User: The target is a lactadherin-like protein from Montipora foliosa; the sequence shown may be only one of its domains.
Target sequence: MSKPHVPYGTKRYRDREKQGDCIDWDLGMENGLIPYERITASSAYPSDQTRFGRLNDVRGSWCGHWEIANKYLQIDLQSLHVICAVSTQGHPAGHRWVKKYTLQSSIDNKRWTDYKENGLVKIFDGNNDGNTAKKNVLSNVLITRWLRFVVKDYYFEPCMRT
The baseline is a 72-residue minibinder.
Starting binder: MSNLLFRFLSNSSDENREELRLIAEALQAFVKKYGDLSPKRIENLLQQVKDQFDLTDEEYEQLKREFDLEAQ

Predicted complex (target, then binder):
Amino acid sequence: MSKPHVPYGTKRYRDREKQGDCIDWDLGMENGLIPYERITASSAYPSDQTRFGRLNDVRGSWCGHWEIANKYLQIDLQSLHVICAVSTQGHPAGHRWVKKYTLQSSIDNKRWTDYKENGLVKIFDGNNDGNTAKKNVLSNVLITRWLRFVVKDYYFEPCMRT
Amino acid sequence: MSNLLFRFLSNSSDENREELRLIAEALQAFVKKYGDLSPKRIENLLQQVKDQFDLTDEEYEQLKREFDLEAQ
Repeated sequence: MSKPHVPYGTKRYRDREKQGDCIDWDLGMENGLIPYERITASSAYPSDQTRFGRLNDVRGSWCGHWEIANKYLQIDLQSLHVICAVSTQGHPAGHRWVKKYTLQSSIDNKRWTDYKENGLVKIFDGNNDGNTAKKNVLSNVLITRWLRFVVKDYYFEPCMRT
Repeated sequence: MSNLLFRFLSNSSDENREELRLIAEALQAFVKKYGDLSPKRIENLLQQVKDQFDLTDEEYEQLKREFDLEAQ
């Protein structure tokens, strides 16, 4: 019965409130684990290609073509992942960013569903400048292999890194 | 409206089971990363997956079986 008196996480070990929250979501975008051919889009300007769609890339950003009604950046995670949070940035030069977006997911890259909270398609608040990363936590767990960031509102041009 | 519902209903049982196994595998990887999730939180996680994919009760029970197998 003589346990060491070390307070080894006894109070907080099992009752931590990390439900539905990914502590360190690493999609492999920023560190390059997702190869460029896995990052696609509905459209892109020639100077704003999907290869610039990674968080903290200082060279540029993906920018969708303003004429195309369904603007999205798409990522193949290469296997099913639980997604609890996403982060976005605008264009590193400033003056261009996605203000609002929804998420779509697919496990076969053919059939797509909108991510919903409380029975409604969740519209996330995105960025309000070019470089500040905005993290959005999902209230519901999302399991997917393919993930789309679908632009719903933007300032100047629909540019995004994620 | 559920893509998963139509896909599972129109696919063979082998394909459906494999998709549920892959979901269970991803769930277990998540649970292991978080460590010691409570049984209640795991139950909530499984229920959220049922809702995401609009699983039938039969598919949900299969998901739970696959989840338990992946724990080993």
Nothing here was measured in a laboratory: the structures and the binding effects are all computational predictions. Does A26R+F53M compromise recognition of the target?

Model: Yes, recognition is predicted to be badly compromised, so the baseline stays as it is. In the baseline, A26 on the binder's first helix sits against target L80, and F53 on its second helix rests on target I143. With both mutations, the model finds no dependable placement on the target, so there are no new contacts to read. One plausible reason is that a long, charged arginine replaces a tiny side chain against a greasy leucine, but the pair can't be separated.

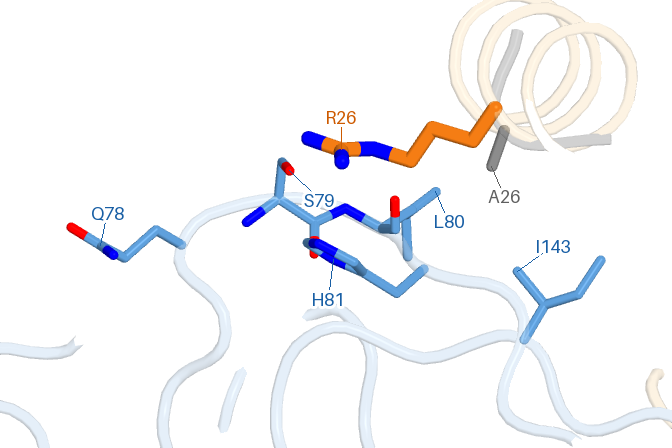
A26R, with the old side chain in gray, the new one in orange and target residues Q78, S79, L80, H81 and I143 in blue, laid onto the earlier design's pose. Only one of the repeated predictions is pictured each time, with dashes for its possible hydrogen bonds; the text follows the consensus of the predictions, so the two can differ.

User: Does the L27A+D36E variant bind the target more tightly than the baseline does?

Model: No, far less tightly, by prediction, and neither mutation is kept. L27, on the first helix, touches target I143, while D36, in the loop after that helix, lies against target Y13. The variant again has no reliable modelled pose. Alanine offers much less greasy surface than leucine, which may be part of the problem. D36E keeps the negative charge and only lengthens the side chain, but its share of the loss is unknown.

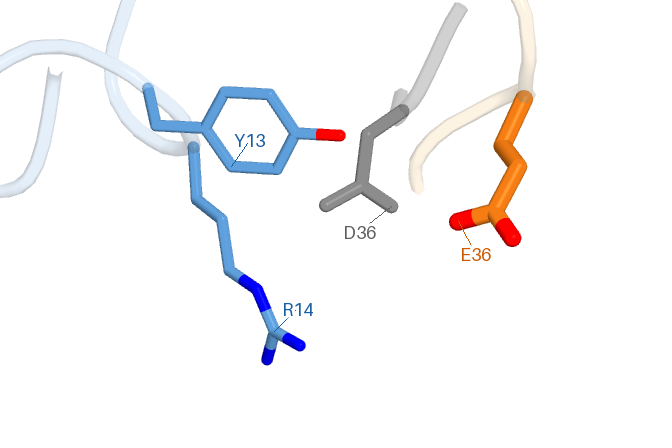
D36E near target residues Y13 and R14, laid onto the earlier design's pose.

User: Does F30W+Q52L improve binding to the target?

Model: No, it is predicted to make binding much worse, and the baseline is unchanged. F30, on the first helix, sits against target V82 and C84. Q52, on the second, touches target L142 and I143, and its side chain hydrogen-bonds to the backbone of I143. The variant has no trustworthy pose. Leucine cannot make that hydrogen bond, which probably hurts, though the bulkier tryptophan may also be to blame.

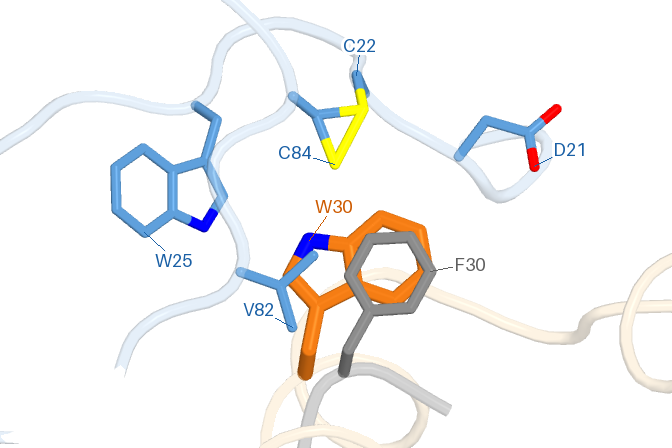
F30W near target residues D21, C22, W25, V82 and C84.

User: Would the binder bind better or worse after L5R?

Model: Better, according to the prediction, so L5R joins the baseline. Position 5 is in the loop near the start of the binder, and neither leucine nor arginine has a lasting contact with the target there. The binder does settle into a shifted pose, in which Q52 no longer rests on target I143. That loss cannot explain a gain, and the contacts offer no other clear reason.

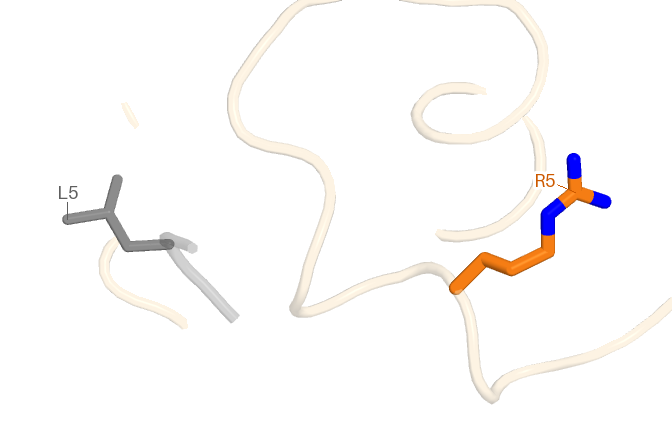
L5R, with the old binder laid onto the new pose and no target residue close enough to be drawn.

User: What's the binding outcome of Y34Q, made on the baseline with R5?

Model: A large predicted improvement, and Q34 becomes part of the baseline. In the shifted pose, Y34, near the end of the first helix, touches target C22 and W25 and hydrogen-bonds to the backbone of W25. Q34 instead lies against target D21, C22 and I23, and its side chain hydrogen-bonds to the backbone of C22 and I23. The pose moves too: F30 gains target V141, K33 gains D24 and L37 gains D21, while Q48 loses V141. A likely reason is that glutamine's compact polar end suits this loop's exposed backbone better than a bulky ring does.

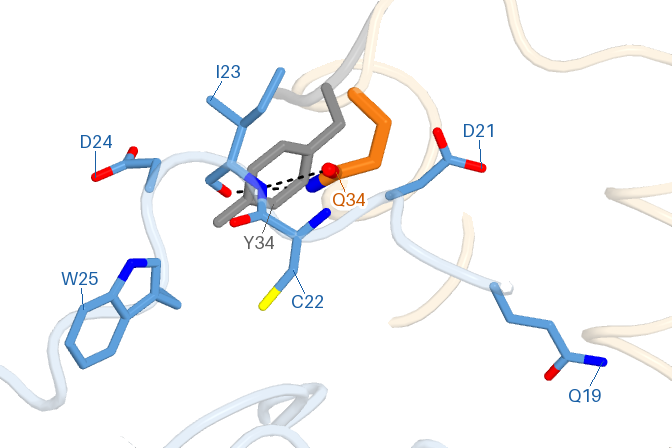
Y34Q near target residues Q19, D21, C22, I23, D24 and W25.

User: Does V49T compromise recognition of the target?

Model: No, recognition is predicted to be about the same, and the baseline keeps V49. This second-helix residue touches target I143 as valine and still does as threonine. Around it, L27 gains I143 and Q48 trades target N140 for V141, while F30 loses V141 and Q34 loses D21. Threonine is close to valine in size, which may be why the swap is tolerated even though it is more polar.

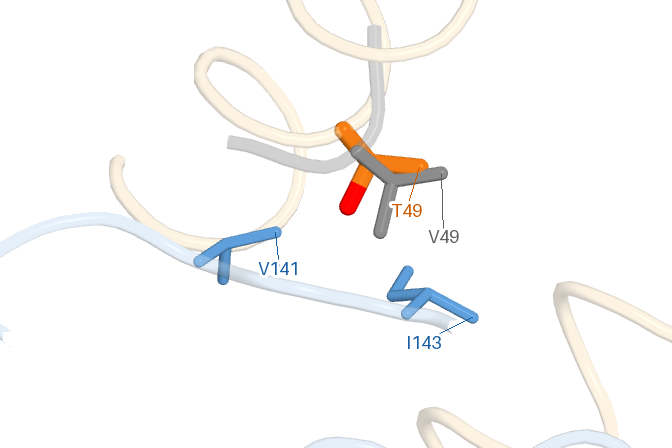
V49T near target residues V141 and I143.

User: Does the L27V variant bind the target more tightly than the baseline does?

Model: No, less tightly, by prediction, so L27 stays. In the current pose, L27 makes only marginal contact with target V82. V27 is just as marginal, though it also grazes I143. Elsewhere, Q48 swaps target N140 for V141, and F30 loses V141. Valine is smaller than leucine, so it may fill the space between helix and target less well.

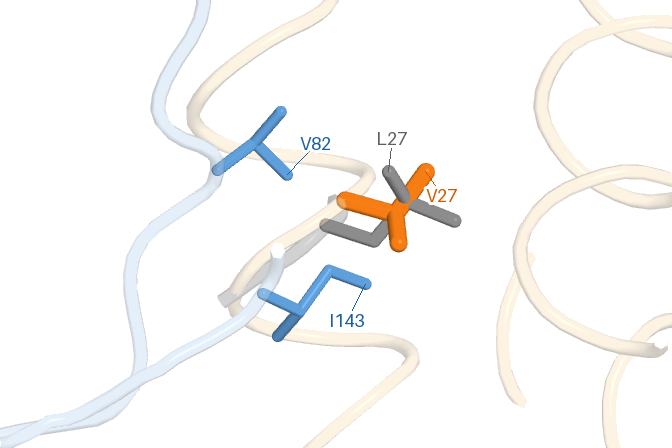
L27V near target residues V82 and I143.

User: Does N44R improve binding to the target?

Model: No, it's predicted to be roughly neutral, and the baseline keeps N44. This position, on the second helix, has no lasting target contact with either side chain. Small changes appear elsewhere: L27 gains target I143 and Q48 gains V141, while F30 loses V141 and Q52 loses its packing against I143. With position 44 itself out of contact, a small effect is unsurprising, even though arginine adds a positive charge.

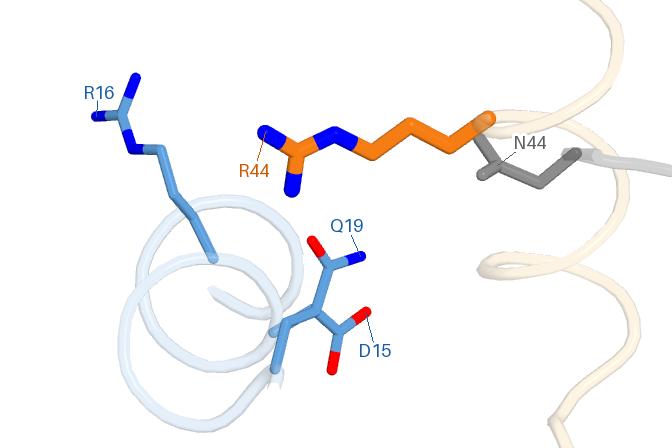
N44R near target residues D15, R16 and Q19.

User: Would the binder bind better or worse after L27I+L37M?

Model: Worse, the prediction suggests, and neither mutation is carried forward. I27 gains contact with target I143, where L27 only grazes V82. L37, in the loop between the helices, loses its contact with target D21 once it is methionine. The pose also shifts: K33 moves from D24 to W25, F30 loses V141, Q34 loses D21 and Q48 gains V141. The weakened contacts around D21 and D24 may matter most, but the two mutations cannot be told apart.

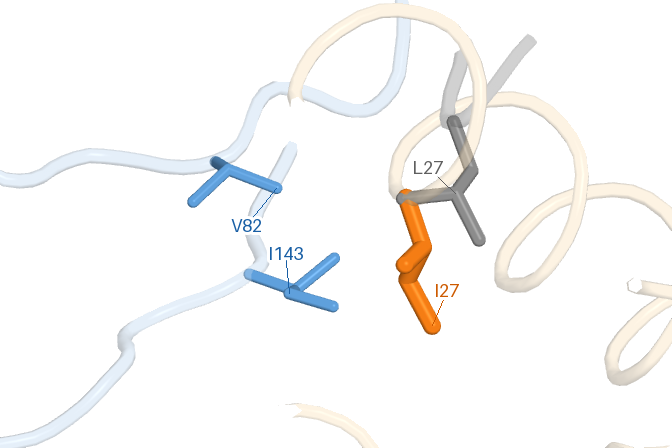
L27I near target residues V82 and I143.

User: What's the binding outcome of L4N+E19I?

Model: A predicted improvement, and both mutations enter the baseline. Position 4, in the early loop, has no lasting target contact before or after. E19, on the first helix, has none either, but I19 reaches target I107. The neighbouring loop also engages: F6 now lies against target R111, W112 and T113. Replacing a charged side chain with a greasy one beside an isoleucine is a reasonable explanation, though L4N may contribute and was not tested alone.

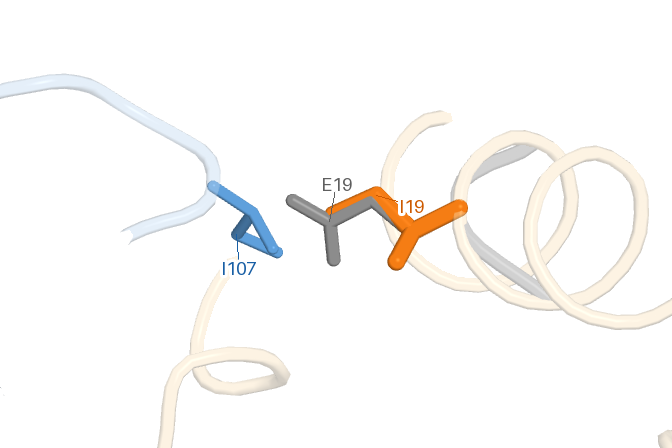
E19I near target residue I107.

User: On the baseline that now has N4, R5, I19 and Q34, does F6Y+K33E compromise recognition of the target?

Model: Yes, recognition is predicted to be compromised, so F6 and K33 remain. F6 touches target R111, W112 and T113, but Y6 keeps only T113. K33, on the first helix, forms a salt bridge with target D24, and E33 has no lasting contact. Q34 also loses its hydrogen bond to the backbone of C22. Glutamate's negative charge would be expected to repel D24 rather than pair with it, but F6Y may share the blame.

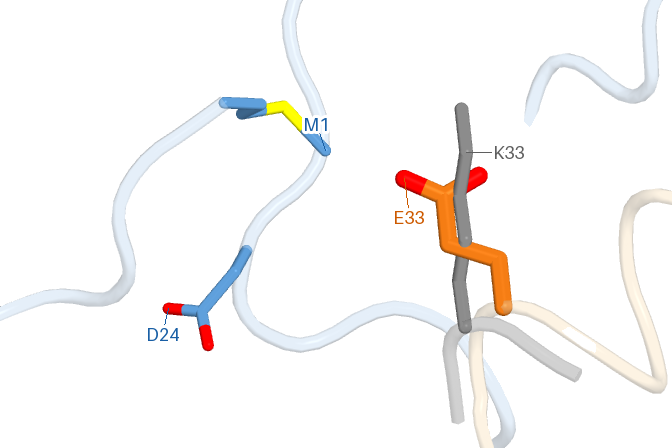
K33E near target residues M1 and D24.

User: Does the A26W variant bind the target more tightly than the baseline does?

Model: No, far less tightly, by prediction, and A26 stays. The alanine sits directly against target L80. With tryptophan in its place, the model no longer settles on a believable pose. This mutation is tested alone, so the loss belongs to it. The likeliest reason is size: a large ring system probably doesn't fit where the helix comes so close to the target.

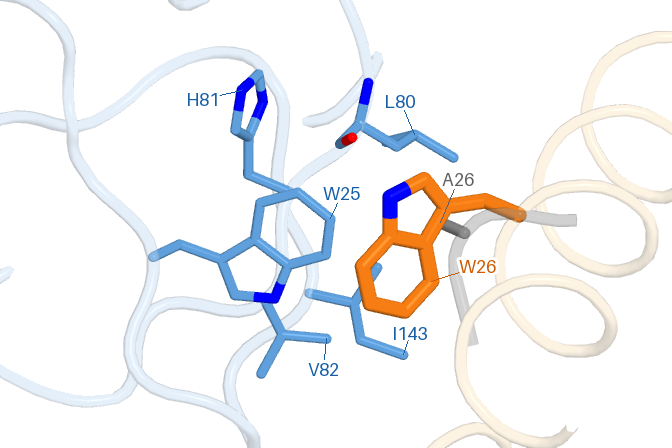
A26W near target residues W25, L80, H81, V82 and I143.

User: Does F8V improve binding to the target?

Model: No, it's predicted to be roughly neutral, and the baseline keeps F8. This loop residue touches target S106, I107, R111 and T113, and its backbone hydrogen-bonds to R111. V8 keeps only I107 among the side-chain contacts, but the backbone hydrogen bond survives. F6 also loses W112 and T113. The retained greasy contact and hydrogen bond may compensate for the smaller side chain.

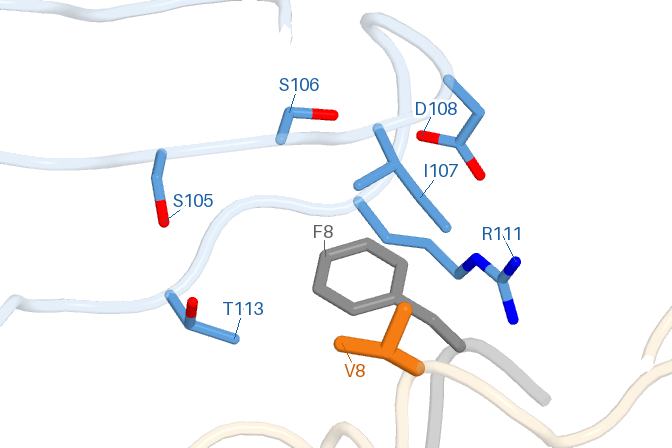
F8V near target residues S105, S106, I107, D108, R111 and T113.

User: Would the binder bind better or worse after Q34Y, which restores the starting residue?

Model: Worse, by prediction, so Q34 stays. The glutamine's contacts with target D21, C22 and I23 disappear, along with its hydrogen bonds to the backbone of C22 and I23, and Y34 touches W25 instead. As the pose shifts, K33 loses its salt bridge with D24, and F30 trades V141 for W25. This agrees with the gain from Y34Q: tyrosine's bulk seems to suit this loop less well than glutamine.

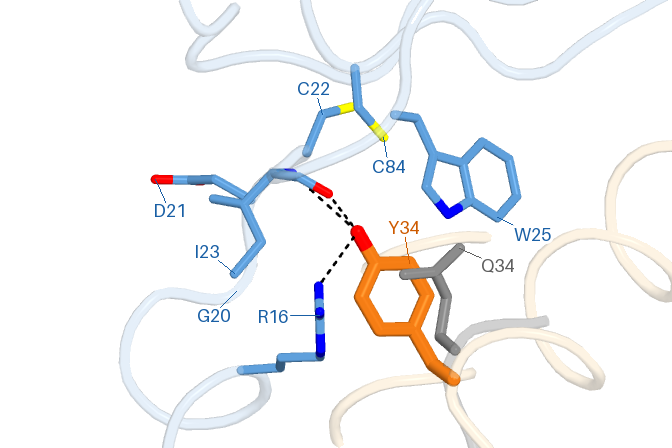
Q34Y near target residues R16, G20, D21, C22, I23, W25 and C84.

User: What's the binding outcome of A26E+L27M?

Model: A large predicted reduction, and the baseline is unchanged. E26 still touches target L80 and adds H81, while M27 gains I143. Yet F6 loses all its contacts with R111, W112 and T113. The extra local contacts evidently don't compensate. A charged glutamate against greasy L80 is a plausible cause, but M27 changes at the same time, so the blame stays shared.

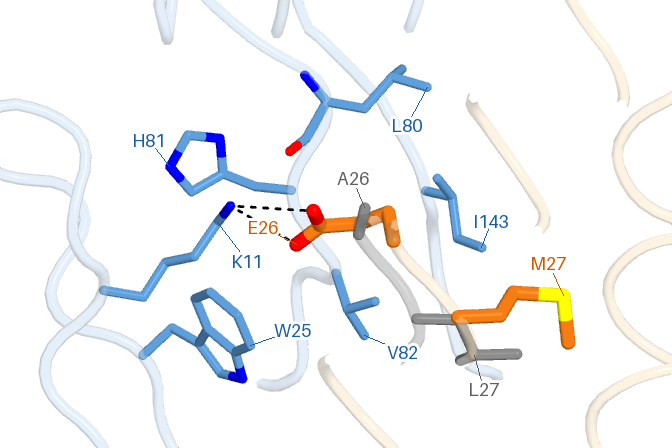
A26E+L27M near target residues K11, W25, L80, H81, V82 and I143.

User: Does Q52F compromise recognition of the target?

Model: Yes, recognition is predicted to be severely compromised, so Q52 stays. The glutamine touches target L142 and I143, and its side chain hydrogen-bonds to the backbone of I143. F52 sits against S106 and I107 instead, in a shifted pose. F6 loses its contacts with R111, W112 and T113, and the binder's R5 comes close to the target's R111, where like charges repel. Phenylalanine cannot replace the lost hydrogen bond, which is probably a large part of the cost.

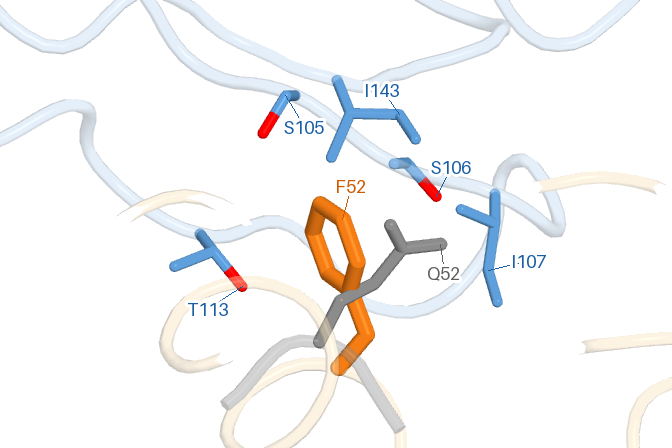
Q52F, with the old binder laid onto the new pose, near target residues S105, S106, I107, T113 and I143.

User: Does the L27T variant bind the target more tightly than the baseline does?

Model: No, far less tightly, by prediction, so L27 stays. T27 touches target V82 and I143 only lightly, much as V27 does. Meanwhile the binder's I23 loses target I143, F30 loses V141 and K33 no longer rests against D24. Threonine is both smaller and more polar than leucine, a poor match for a greasy setting, which may be why it is predicted to cost more than valine.

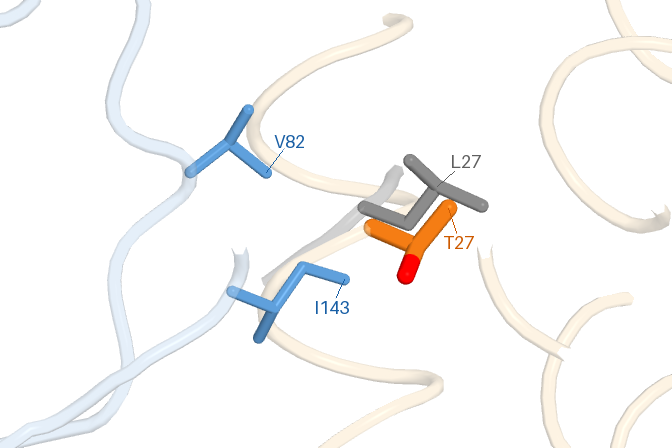
L27T near target residues V82 and I143.

User: Which design is the overall best, then?

Model: It is the baseline carrying L4N, L5R, E19I and Y34Q, which is predicted to bind far better than the starting binder.
Best design: MSNNRFRFLSNSSDENREILRLIAEALQAFVKKQGDLSPKRIENLLQQVKDQFDLTDEEYEQLKREFDLEAQ

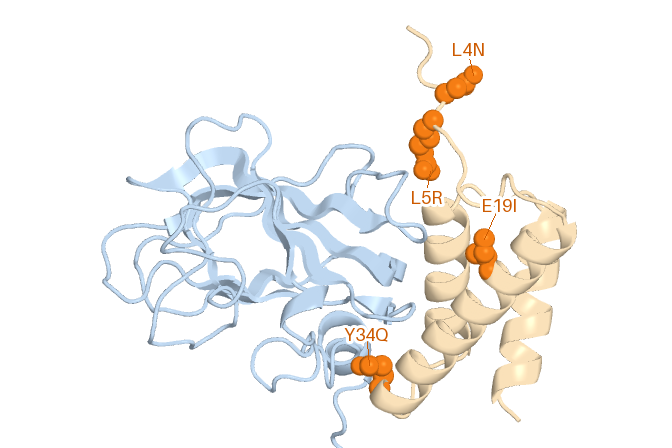
The whole final complex, with the target in pale blue, the binder in pale orange and the side chains that differ from the start as orange spheres.

User: What does this target want from a binder?

Model: The predictions favor two helices with greasy side chains facing the target's strands, and polar or charged groups where its loops call for them. On the first helix, position 26 should stay small beside target L80: tryptophan alone is predicted to be ruinous, and both variants with a charged residue there fare badly, though each carries a second mutation. Leucine is the best choice tried at position 27, where valine and threonine each cost binding on their own. F30 covers V82, C84 and V141, but its only replacement came paired with Q52L, so its own importance is unproven.

At the end of that helix, glutamine at position 34 is favored over tyrosine in both directions of the swap, with hydrogen bonds to the backbone of C22 and I23. A positive charge at position 33 suits D24, and reversing it looks unwise, although that test included F6Y.

On the second helix, position 52 should keep a side chain that can hydrogen-bond to the backbone of I143; phenylalanine alone is predicted to be very costly. Position 49 is more forgiving, accepting valine or threonine against I143.

Near the binder's start, F6 and F8 meet the target around R111. F8 can shrink to valine at little predicted cost, while the case for keeping F6 is only suggestive. A greasy residue at position 19 probably helps by reaching I107, though it arrived together with L4N. L5R helps without a visible contact, a reminder that contacts don't explain everything.

Above all, the predictions advise against bulk or charge beside L80, against losing the hydrogen bond at position 52, and against trimming L27.